# Substitutions at the interface of a minibinder with enterobactin synthase component D

The surface covered by the binder is formed mainly by β-strands, whose isoleucine, valine, leucine and methionine side chains make a hydrophobic patch bordered by polar loops and part of a helix. It belongs to enterobactin synthase component D from a Deltaproteobacteria bacterium, and the binder is a 63-residue miniprotein with five strands.

Target sequence: MAGLGLKKEIKGVGIDLESFSRSVDFKIRRHVCVDSELEWLESLPTKQANRALRIIFSAKESIFKCIYPGTKTYLTFKDAAVSVNETEKNFKFIIFKSFPGIIQQGFPHGGRYSEMDKMLLTSVYI

Starting binder sequence: MKKTDPVNVGDDIKAEAYETDDAIIITGIAIKENKEFKIKMTIDKNTGEQEVSLKLIKDLKKQ

Predicted starting complex, target first:
Amino acid sequence: MAGLGLKKEIKGVGIDLESFSRSVDFKIRRHVCVDSELEWLESLPTKQANRALRIIFSAKESIFKCIYPGTKTYLTFKDAAVSVNETEKNFKFIIFKSFPGIIQQGFPHGGRYSEMDKMLLTSVYI
Amino acid sequence: MKKTDPVNVGDDIKAEAYETDDAIIITGIAIKENKEFKIKMTIDKNTGEQEVSLKLIKDLKKQ
Repeated sequence: MAGLGLKKEIKGVGIDLESFSRSVDFKIRRHVCVDSELEWLESLPTKQANRALRIIFSAKESIFKCIYPGTKTYLTFKDAAVSVNETEKNFKFIIFKSFPGIIQQGFPHGGRYSEMDKMLLTSVYI
Repeated sequence: MKKTDPVNVGDDIKAEAYETDDAIIITGIAIKENKEFKIKMTIDKNTGEQEVSLKLIKDLKKQ
């Protein structure tokens, strides 16, 4: 199956595994989330908000793992914004920094997540 | 058809990546909370679609 010219150029991948079995201290949202994410969490009932925070956390861990090999730079949680679509079990993200040849700030990228037996797996690529 | 590229997947996942003309595929084993999981991620290089799956293999607490 040959491609028809331009194929996706993949510059990085990241995955992360987290547990829903342990409650995360909801206070960490202030360190993990940017304003749009906090607004989303506030719109949810308590159990759903804790779950959503875990998804954001894991998504950002996958993003960091995706970017580190090419940039040798550790991002902070505030360096990314994540928008989750719970129906489709995917998310979009942007980074607030540019790394030439690797990722441009503000350019949207996609990620997905999957759940099994109270575990959460997130994945991204750039 | 196959290459193993370095993938930063964290401490609790052991995974391998390989790349074909049409895909990148990451498969591995993760152990967390006394359970063993198979993980898989695929990227279709023609469409940009990604898939991710997590499958319980074994509950180690029952040993």

All structures and effects described here come from computation, and none from experiment. Each mutant is made from and compared with the parent, the best design up to that point. Because substitutions arrive together, their individual roles can only be inferred.

## 1. P6Y, K45L and L54I

When P6Y, K45L and L54I are introduced into the starting design, predicted binding improves. Whereas Pro6 has no persistent contact, Tyr6 lies against target Ile10, Gly12 and Val13 and hydrogen-bonds to the Val13 backbone. Binder Asn8 also gains backbone bonds to target Val13 and Ile15, so replacing proline, which lacks an amide hydrogen, may permit strand pairing. Leu45 adds nonpolar contact with target Ile10, while Ile54 exchanges target Leu17 and Met119 for Ser114 and Glu115. This mutant becomes the parent.

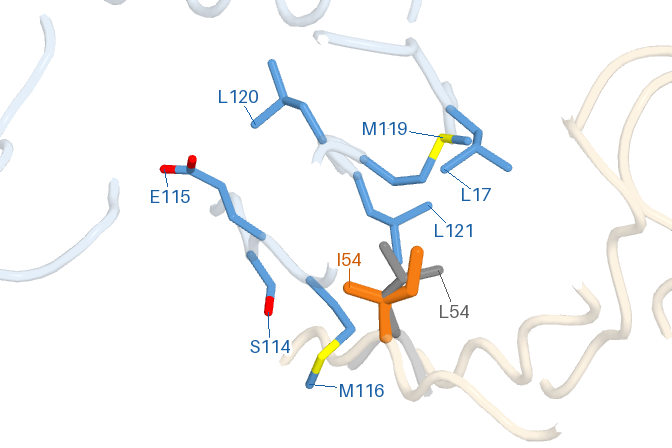
L54I near target Leu17, Ser114, Met116 and Leu121, with the old side chain gray, the new one orange and target residues blue. Dashes in these pictures mark polar contacts in a single prediction; the text goes by what most predictions agree on, which may be fewer bonds.

## 2. D5N, E33D and V52L

Under D5N, E33D and V52L, modelled binding is essentially unaffected. Leu52, on the fifth strand, keeps the contacts of valine and reaches target Ser114 and Thr122. Asp33 preserves the hydrogen bonds of glutamate to target Ser19 and Ser21, and Asn5 loses only a marginal contact with target Pro69. The added packing brings no net gain, and the parent is retained.

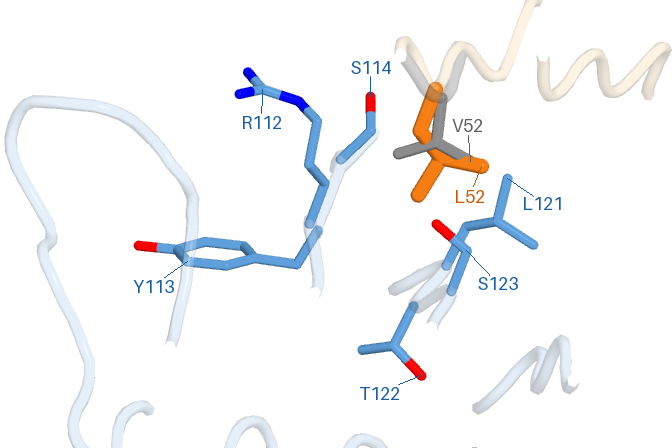
V52L among target Arg112 to Ser114 and Leu121 to Ser123.

## 3. F37H, L45Y and E49I

According to the model, F37H, L45Y and E49I probably lower affinity. Tyr45 rests on target Lys7 instead of Ile10, which also loses binder Ile24. His37 still meets target Met119 but is more polar than phenylalanine, and position 49 remains peripheral. Poorer hydrophobic coverage may explain the decline, and the substitutions are discarded.

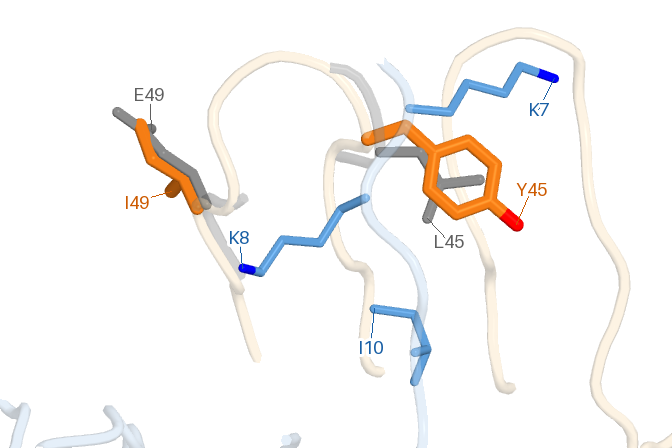
L45Y and E49I, shown with target Lys7, Lys8 and Ile10.

## 4. A30P, L45F and E51K

The net prediction for A30P, L45F and E51K is poorer binding. Lys51 removes the salt bridge from Glu51 to target Arg112. Pro30 moves against target Leu17, but proline may distort the third strand, where binder Ile24, Ile26 and Lys32 all lose contacts. Phe45 keeps target Ile10 and adds packing against Lys7 and Lys8, making it a less obvious cause. The parent stands.

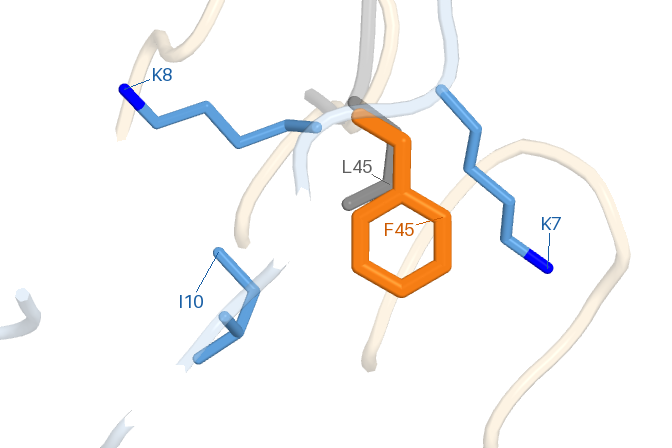
L45F beside target Lys7, Lys8 and Ile10.

## 5. N8Q, K35R and Q50L

Here N8Q, K35R and Q50L lower computed binding. Although only a methylene longer than asparagine, Gln8 loses the hydrogen bonds to target Val13, Ile15 and Lys65. Leu50 packs much as glutamine does but cannot reproduce its bonds to target Gly110 and Ser123. Arg35 maintains the salt bridge to target Asp117, so positions 8 and 50 are the likelier causes. Nothing is carried forward.

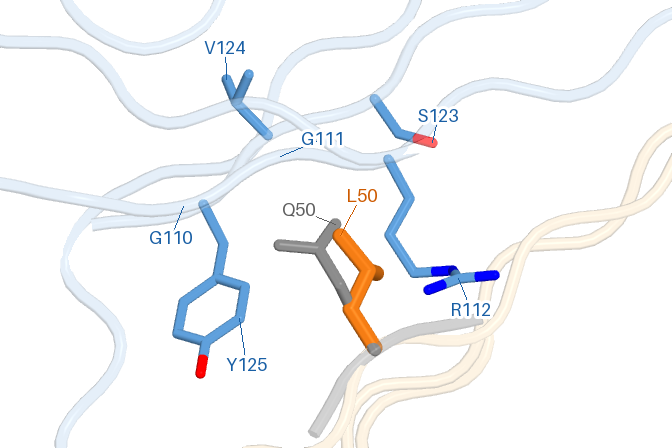
Q50L with target Gly110 to Arg112 and Ser123 to Tyr125.

## 6. Y6W, I13R and I43R

If the binder undergoes Y6W, I13R and I43R, the complex is expected to form far less readily. Trp6 holds none of the contacts of tyrosine, and binder Asn8 no longer pairs with the target strand. Arg13 loses light contacts with target Ile15, Leu17 and Leu121, while Arg43 stays on target Tyr125. Either the bulky indole or the new charges near nonpolar surface could displace the first strand. The parent is kept.

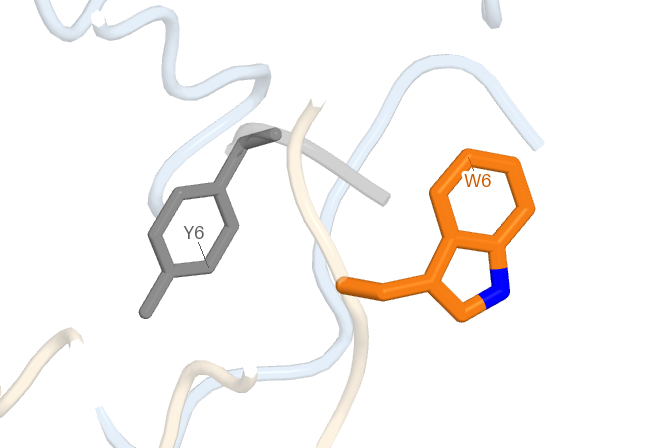
Y6W, with the old binder superposed on the new pose and no target residue near enough to draw.

## 7. I26Y, N46E and V52F

When the parent receives I26Y, N46E and V52F, predicted binding is greatly weakened. Tyr26 keeps target Val13 but loses Ile15, and Phe52 gains target Ser114 at the expense of Tyr113 and Ser123. Position 46 stays marginal. Binder Tyr6 and Asn8 also lose their backbone bonds to target Val13, suggesting that the new rings are too large for this interface. The mutant is set aside.

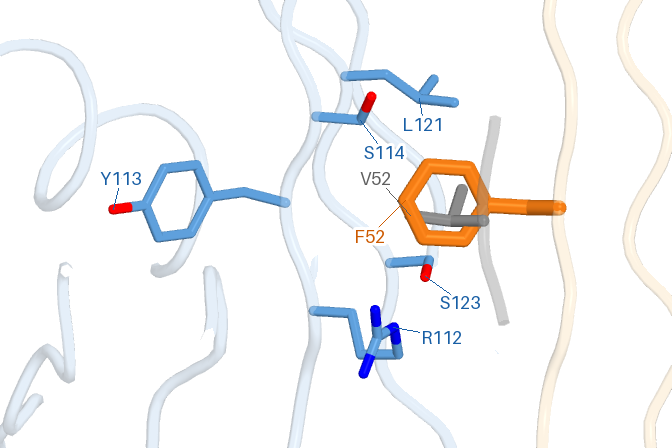
V52F among target Arg112, Tyr113, Ser114, Leu121 and Ser123.

## 8. G10S, V52L and S53T

Under G10S, V52L and S53T, modelled binding is better. Where Gly10 only grazes target Lys65, Ser10 pairs with the backbone of target Ile15 and hydrogen-bonds to Asp16 and the Leu17 backbone. Leu52 again adds target Ser114 and Thr122, and Thr53 remains peripheral. Since V52L accompanies no gain in mutant 2, Ser10 is the most plausible contributor, although it is not isolated. This mutant becomes the parent.

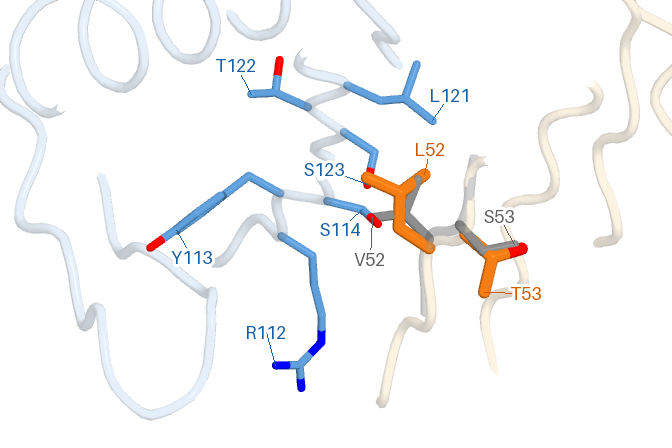
V52L and S53T with target Arg112 to Ser114 and Leu121 to Ser123.

## 9. Y6F, A30Q and E33S

Per the model, Y6F, A30Q and E33S probably reduce affinity sharply. Phe6 reproduces the contacts of tyrosine, which points to the other positions. The short Ser33 gives up hydrogen bonds to target Ser19 and Ser21 and contact with Met119. Gln30 presses on target Leu17 and may crowd out binder Ser10, Ile13 and Lys32, all of which lose that residue. The parent is unchanged.

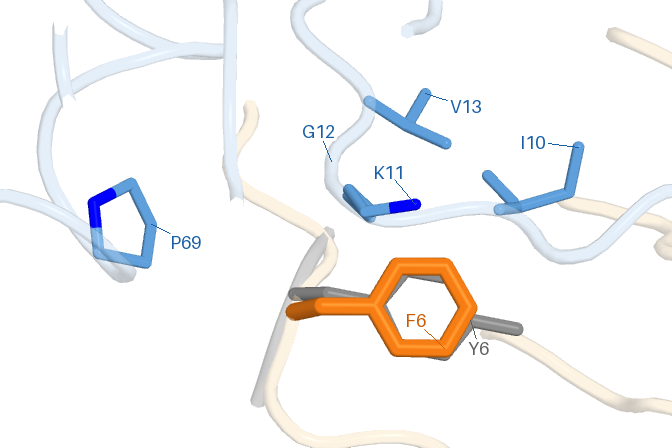
Y6F near target Ile10 to Val13 and Pro69.

## 10. N8Y, S10G and L52V

On balance, N8Y, S10G and L52V give poorer predicted binding. Gly10 forfeits the bonds of serine to target Ile15, Asp16 and Leu17, and Val52 no longer reaches target Ser114 or Thr122. Tyr8 preserves strand pairing but loses the hydrogen bond to target Lys65. The result is consistent with undoing the gain of mutant 8, which remains the parent, though Tyr8 may add a cost.

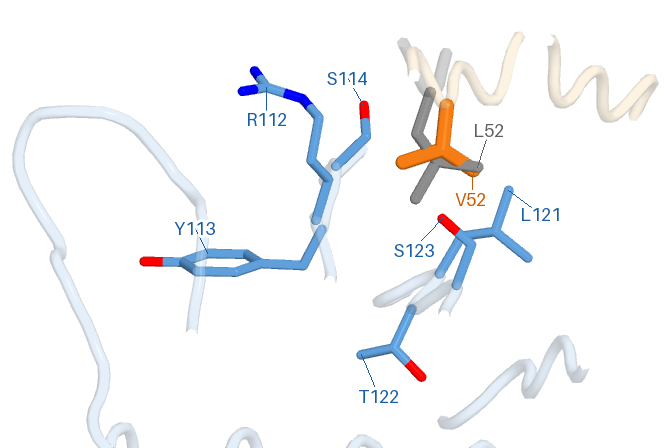
L52V with target Arg112 to Ser114 and Leu121 to Ser123.

## 11. A30Y, I43V and L52N

Here A30Y, I43V and L52N reduce computed binding. Asn52 hydrogen-bonds to target Arg112, Ser114 and Ser123 but packs less widely than leucine, and those bonds may not repay the cost of burying an amide. The smaller Val43 loses target Ile10. Tyr30 takes over target Leu17 and Met119 from binder Lys32. None of the substitutions is adopted.

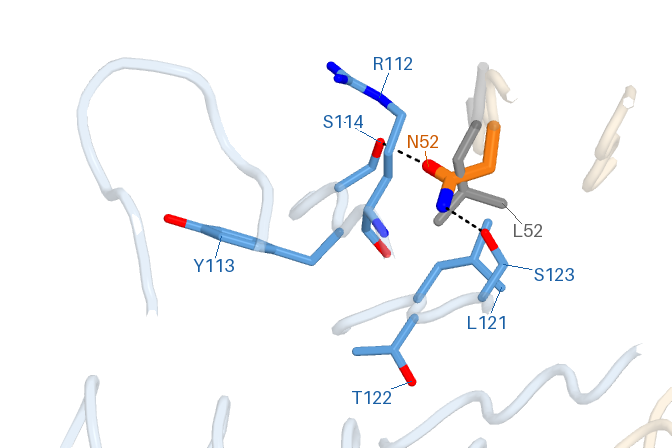
L52N near target Arg112, Ser114, Leu121 and Ser123.

## 12. Y6L, E33V and Q50Y

If the binder carries Y6L, E33V and Q50Y, its complex is predicted to form less readily. Leu6 keeps the backbone bond to target Val13 but lacks the ring's packing across Ile10, Gly12 and Val13. The Val33 side chain cannot hydrogen-bond to target Ser19 or Ser21. Tyr50 retains the packing of glutamine and a bond to target Ser123, so the loss more likely arises at positions 6 and 33. The parent is retained.

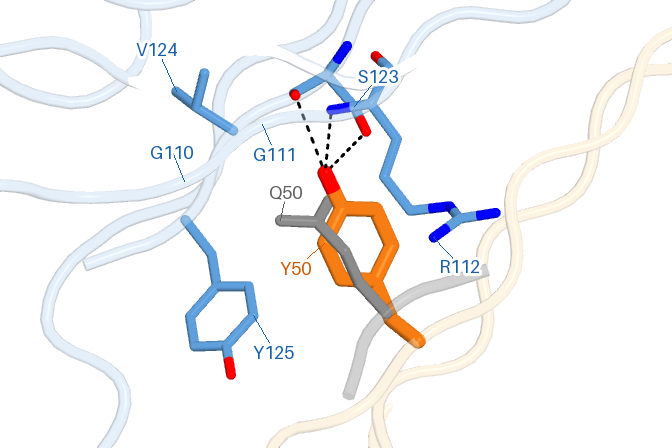
Q50Y beside target Gly110 to Arg112 and Ser123 to Tyr125.

## 13. N8F, D12I and I43W

When N8F, D12I and I43W are introduced, modelled binding becomes much weaker. Phe8 touches target Val13 but has none of the hydrogen bonds of asparagine, and binder Tyr6 also comes unpaired. Trp43 loses target Ile10, while Ile12 gains target Ile15. Because pairing survives with Tyr8 in mutant 10, a ring at position 8 is probably not the whole explanation. The mutant is discarded.

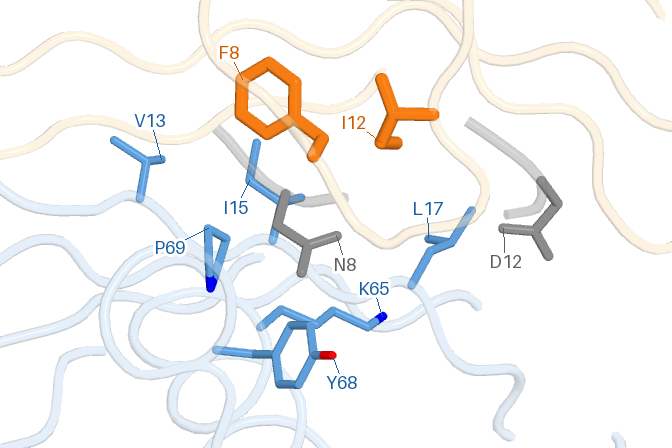
N8F and D12I with target Val13, Ile15, Leu17, Lys65, Tyr68 and Pro69.

## 14. D21E, K35G and L52Y

Under D21E, K35G and L52Y, predicted binding is far worse. Of the target residues that leucine covers, Tyr52 keeps only Ser114 and Leu121. Gly35 abolishes the salt bridge to target Asp117, and Glu21 loses a backbone hydrogen bond to target Lys7. The parallel with mutant 7 suggests that position 52 accommodates aromatic rings poorly. The parent stands.

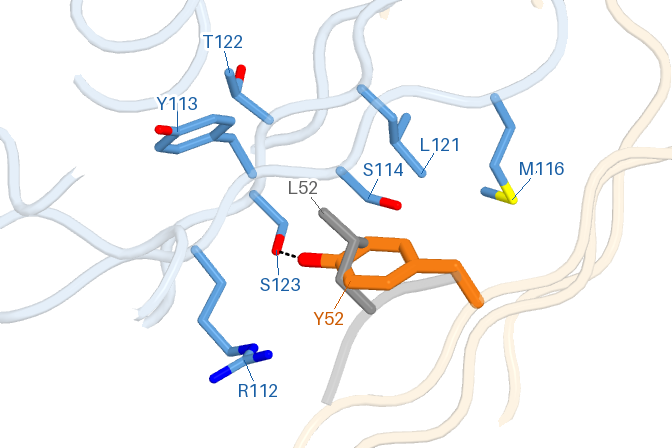
L52Y among target Arg112 to Ser114, Met116 and Leu121 to Ser123.

## 15. V9A, A17G and N46K

In the model, V9A, A17G and N46K probably do not alter affinity. Ala9 largely withdraws from target Ile15, position 17 stays out of contact, and Lys46 loses only glancing contacts. Binder Asp21 and Asp22 release target Lys7, and binder Ile24 leaves target Ile10, suggesting that these interactions contribute little. With no gain, the parent is kept.

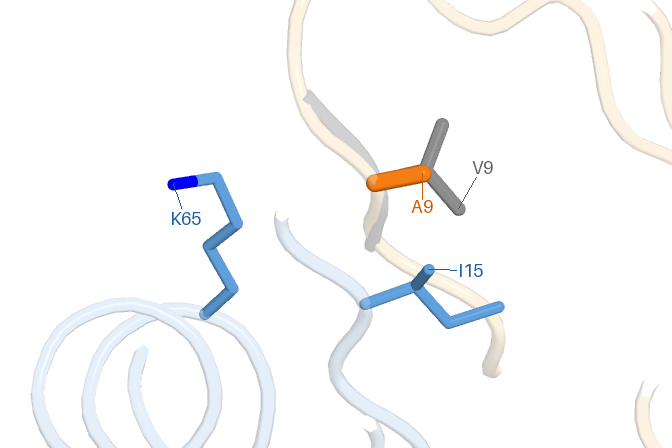
V9A near target Ile15 and Lys65.

## 16. E33D, K35G and L56F

The overall prediction for E33D, K35G and L56F is essentially unchanged binding. Asp33 again bonds to target Ser19 and Ser21, and Phe56 rests on target Met116 as leucine does. Gly35 loses the salt bridge to target Asp117 without evident penalty, which strengthens the case against Tyr52 in mutant 14. The substitutions are not carried forward.

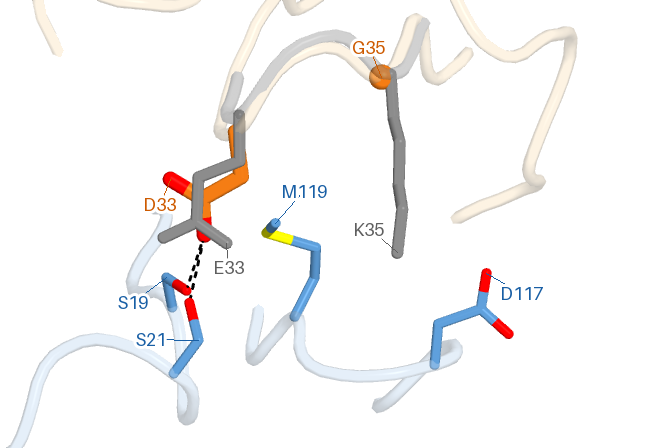
E33D and K35G with target Ser19, Ser21, Asp117 and Met119.

## 17. S10W, D22W and M41N

Here S10W, D22W and M41N lower computed binding severely. Trp10 trades the hydrogen bonds of serine for contact with target Lys65, and binder Asn8 loses its strand pairing. Asn41 offers a hydrogen bond to target Ser123, whereas methionine spans Val13, Ile15, Ser123 and Tyr125. Trp22 loses the salt bridge to target Lys7, but mutant 15 tolerates that loss, so positions 10 and 41 probably matter more. The parent is retained.

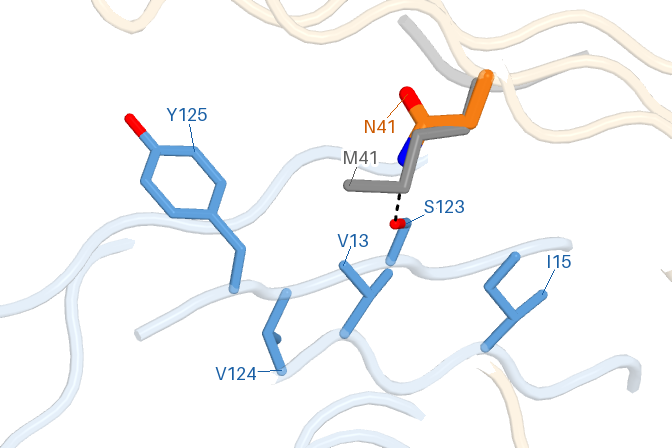
M41N among target Val13, Ile15 and Ser123 to Tyr125.

## The resulting design and the preferences of the target

Mutant 8 is the best design overall. It carries P6Y, G10S, K45L, V52L, S53T and L54I, and is predicted to bind far better than the starting design, with a confidently modelled interface.

Final binder sequence: MKKTDYVNVSDDIKAEAYETDDAIIITGIAIKENKEFKIKMTIDLNTGEQELTIKLIKDLKKQ

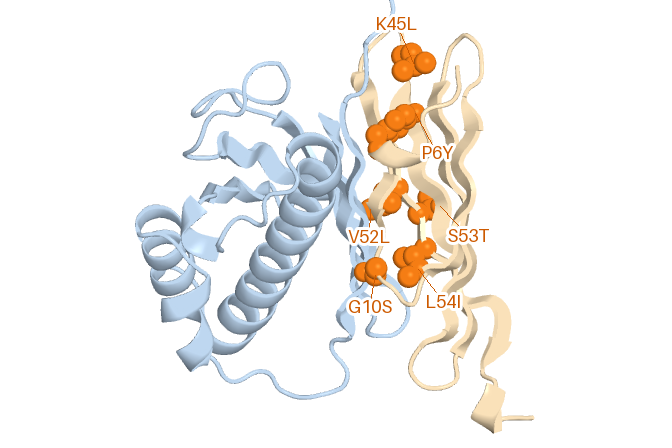
The whole final complex, with the target pale blue, the binder pale orange and side chains that differ from the start as orange spheres.

The predictions favor a binder that pairs its backbone with target Val13 and Ile15. This arrangement is best served by an aromatic residue the size of tyrosine at binder position 6, asparagine at 8 and serine at 10. Several of the largest predicted losses coincide with disruption of that pairing.

They also favor aliphatic side chains over the hydrophobic patch: binder Ile26 and Met41 on target Val13 and Ile15, binder Ile43 and Leu45 on target Ile10, and binder Leu52 and Ile54 on target Leu121. At the margins, the preferred polar groups are a carboxylate at binder position 33, facing target Ser19 and Ser21, and a hydrogen-bonding residue such as glutamine at 50, facing target Ser123. The salt bridges to target Lys7 and Asp117 appear dispensable.

Although no substitution is tested alone, the predictions argue against aromatic or polar residues at binder position 52, proline or large side chains at 30, charge reversal at 51, and bulky or polar replacements at 26, 41 and 43.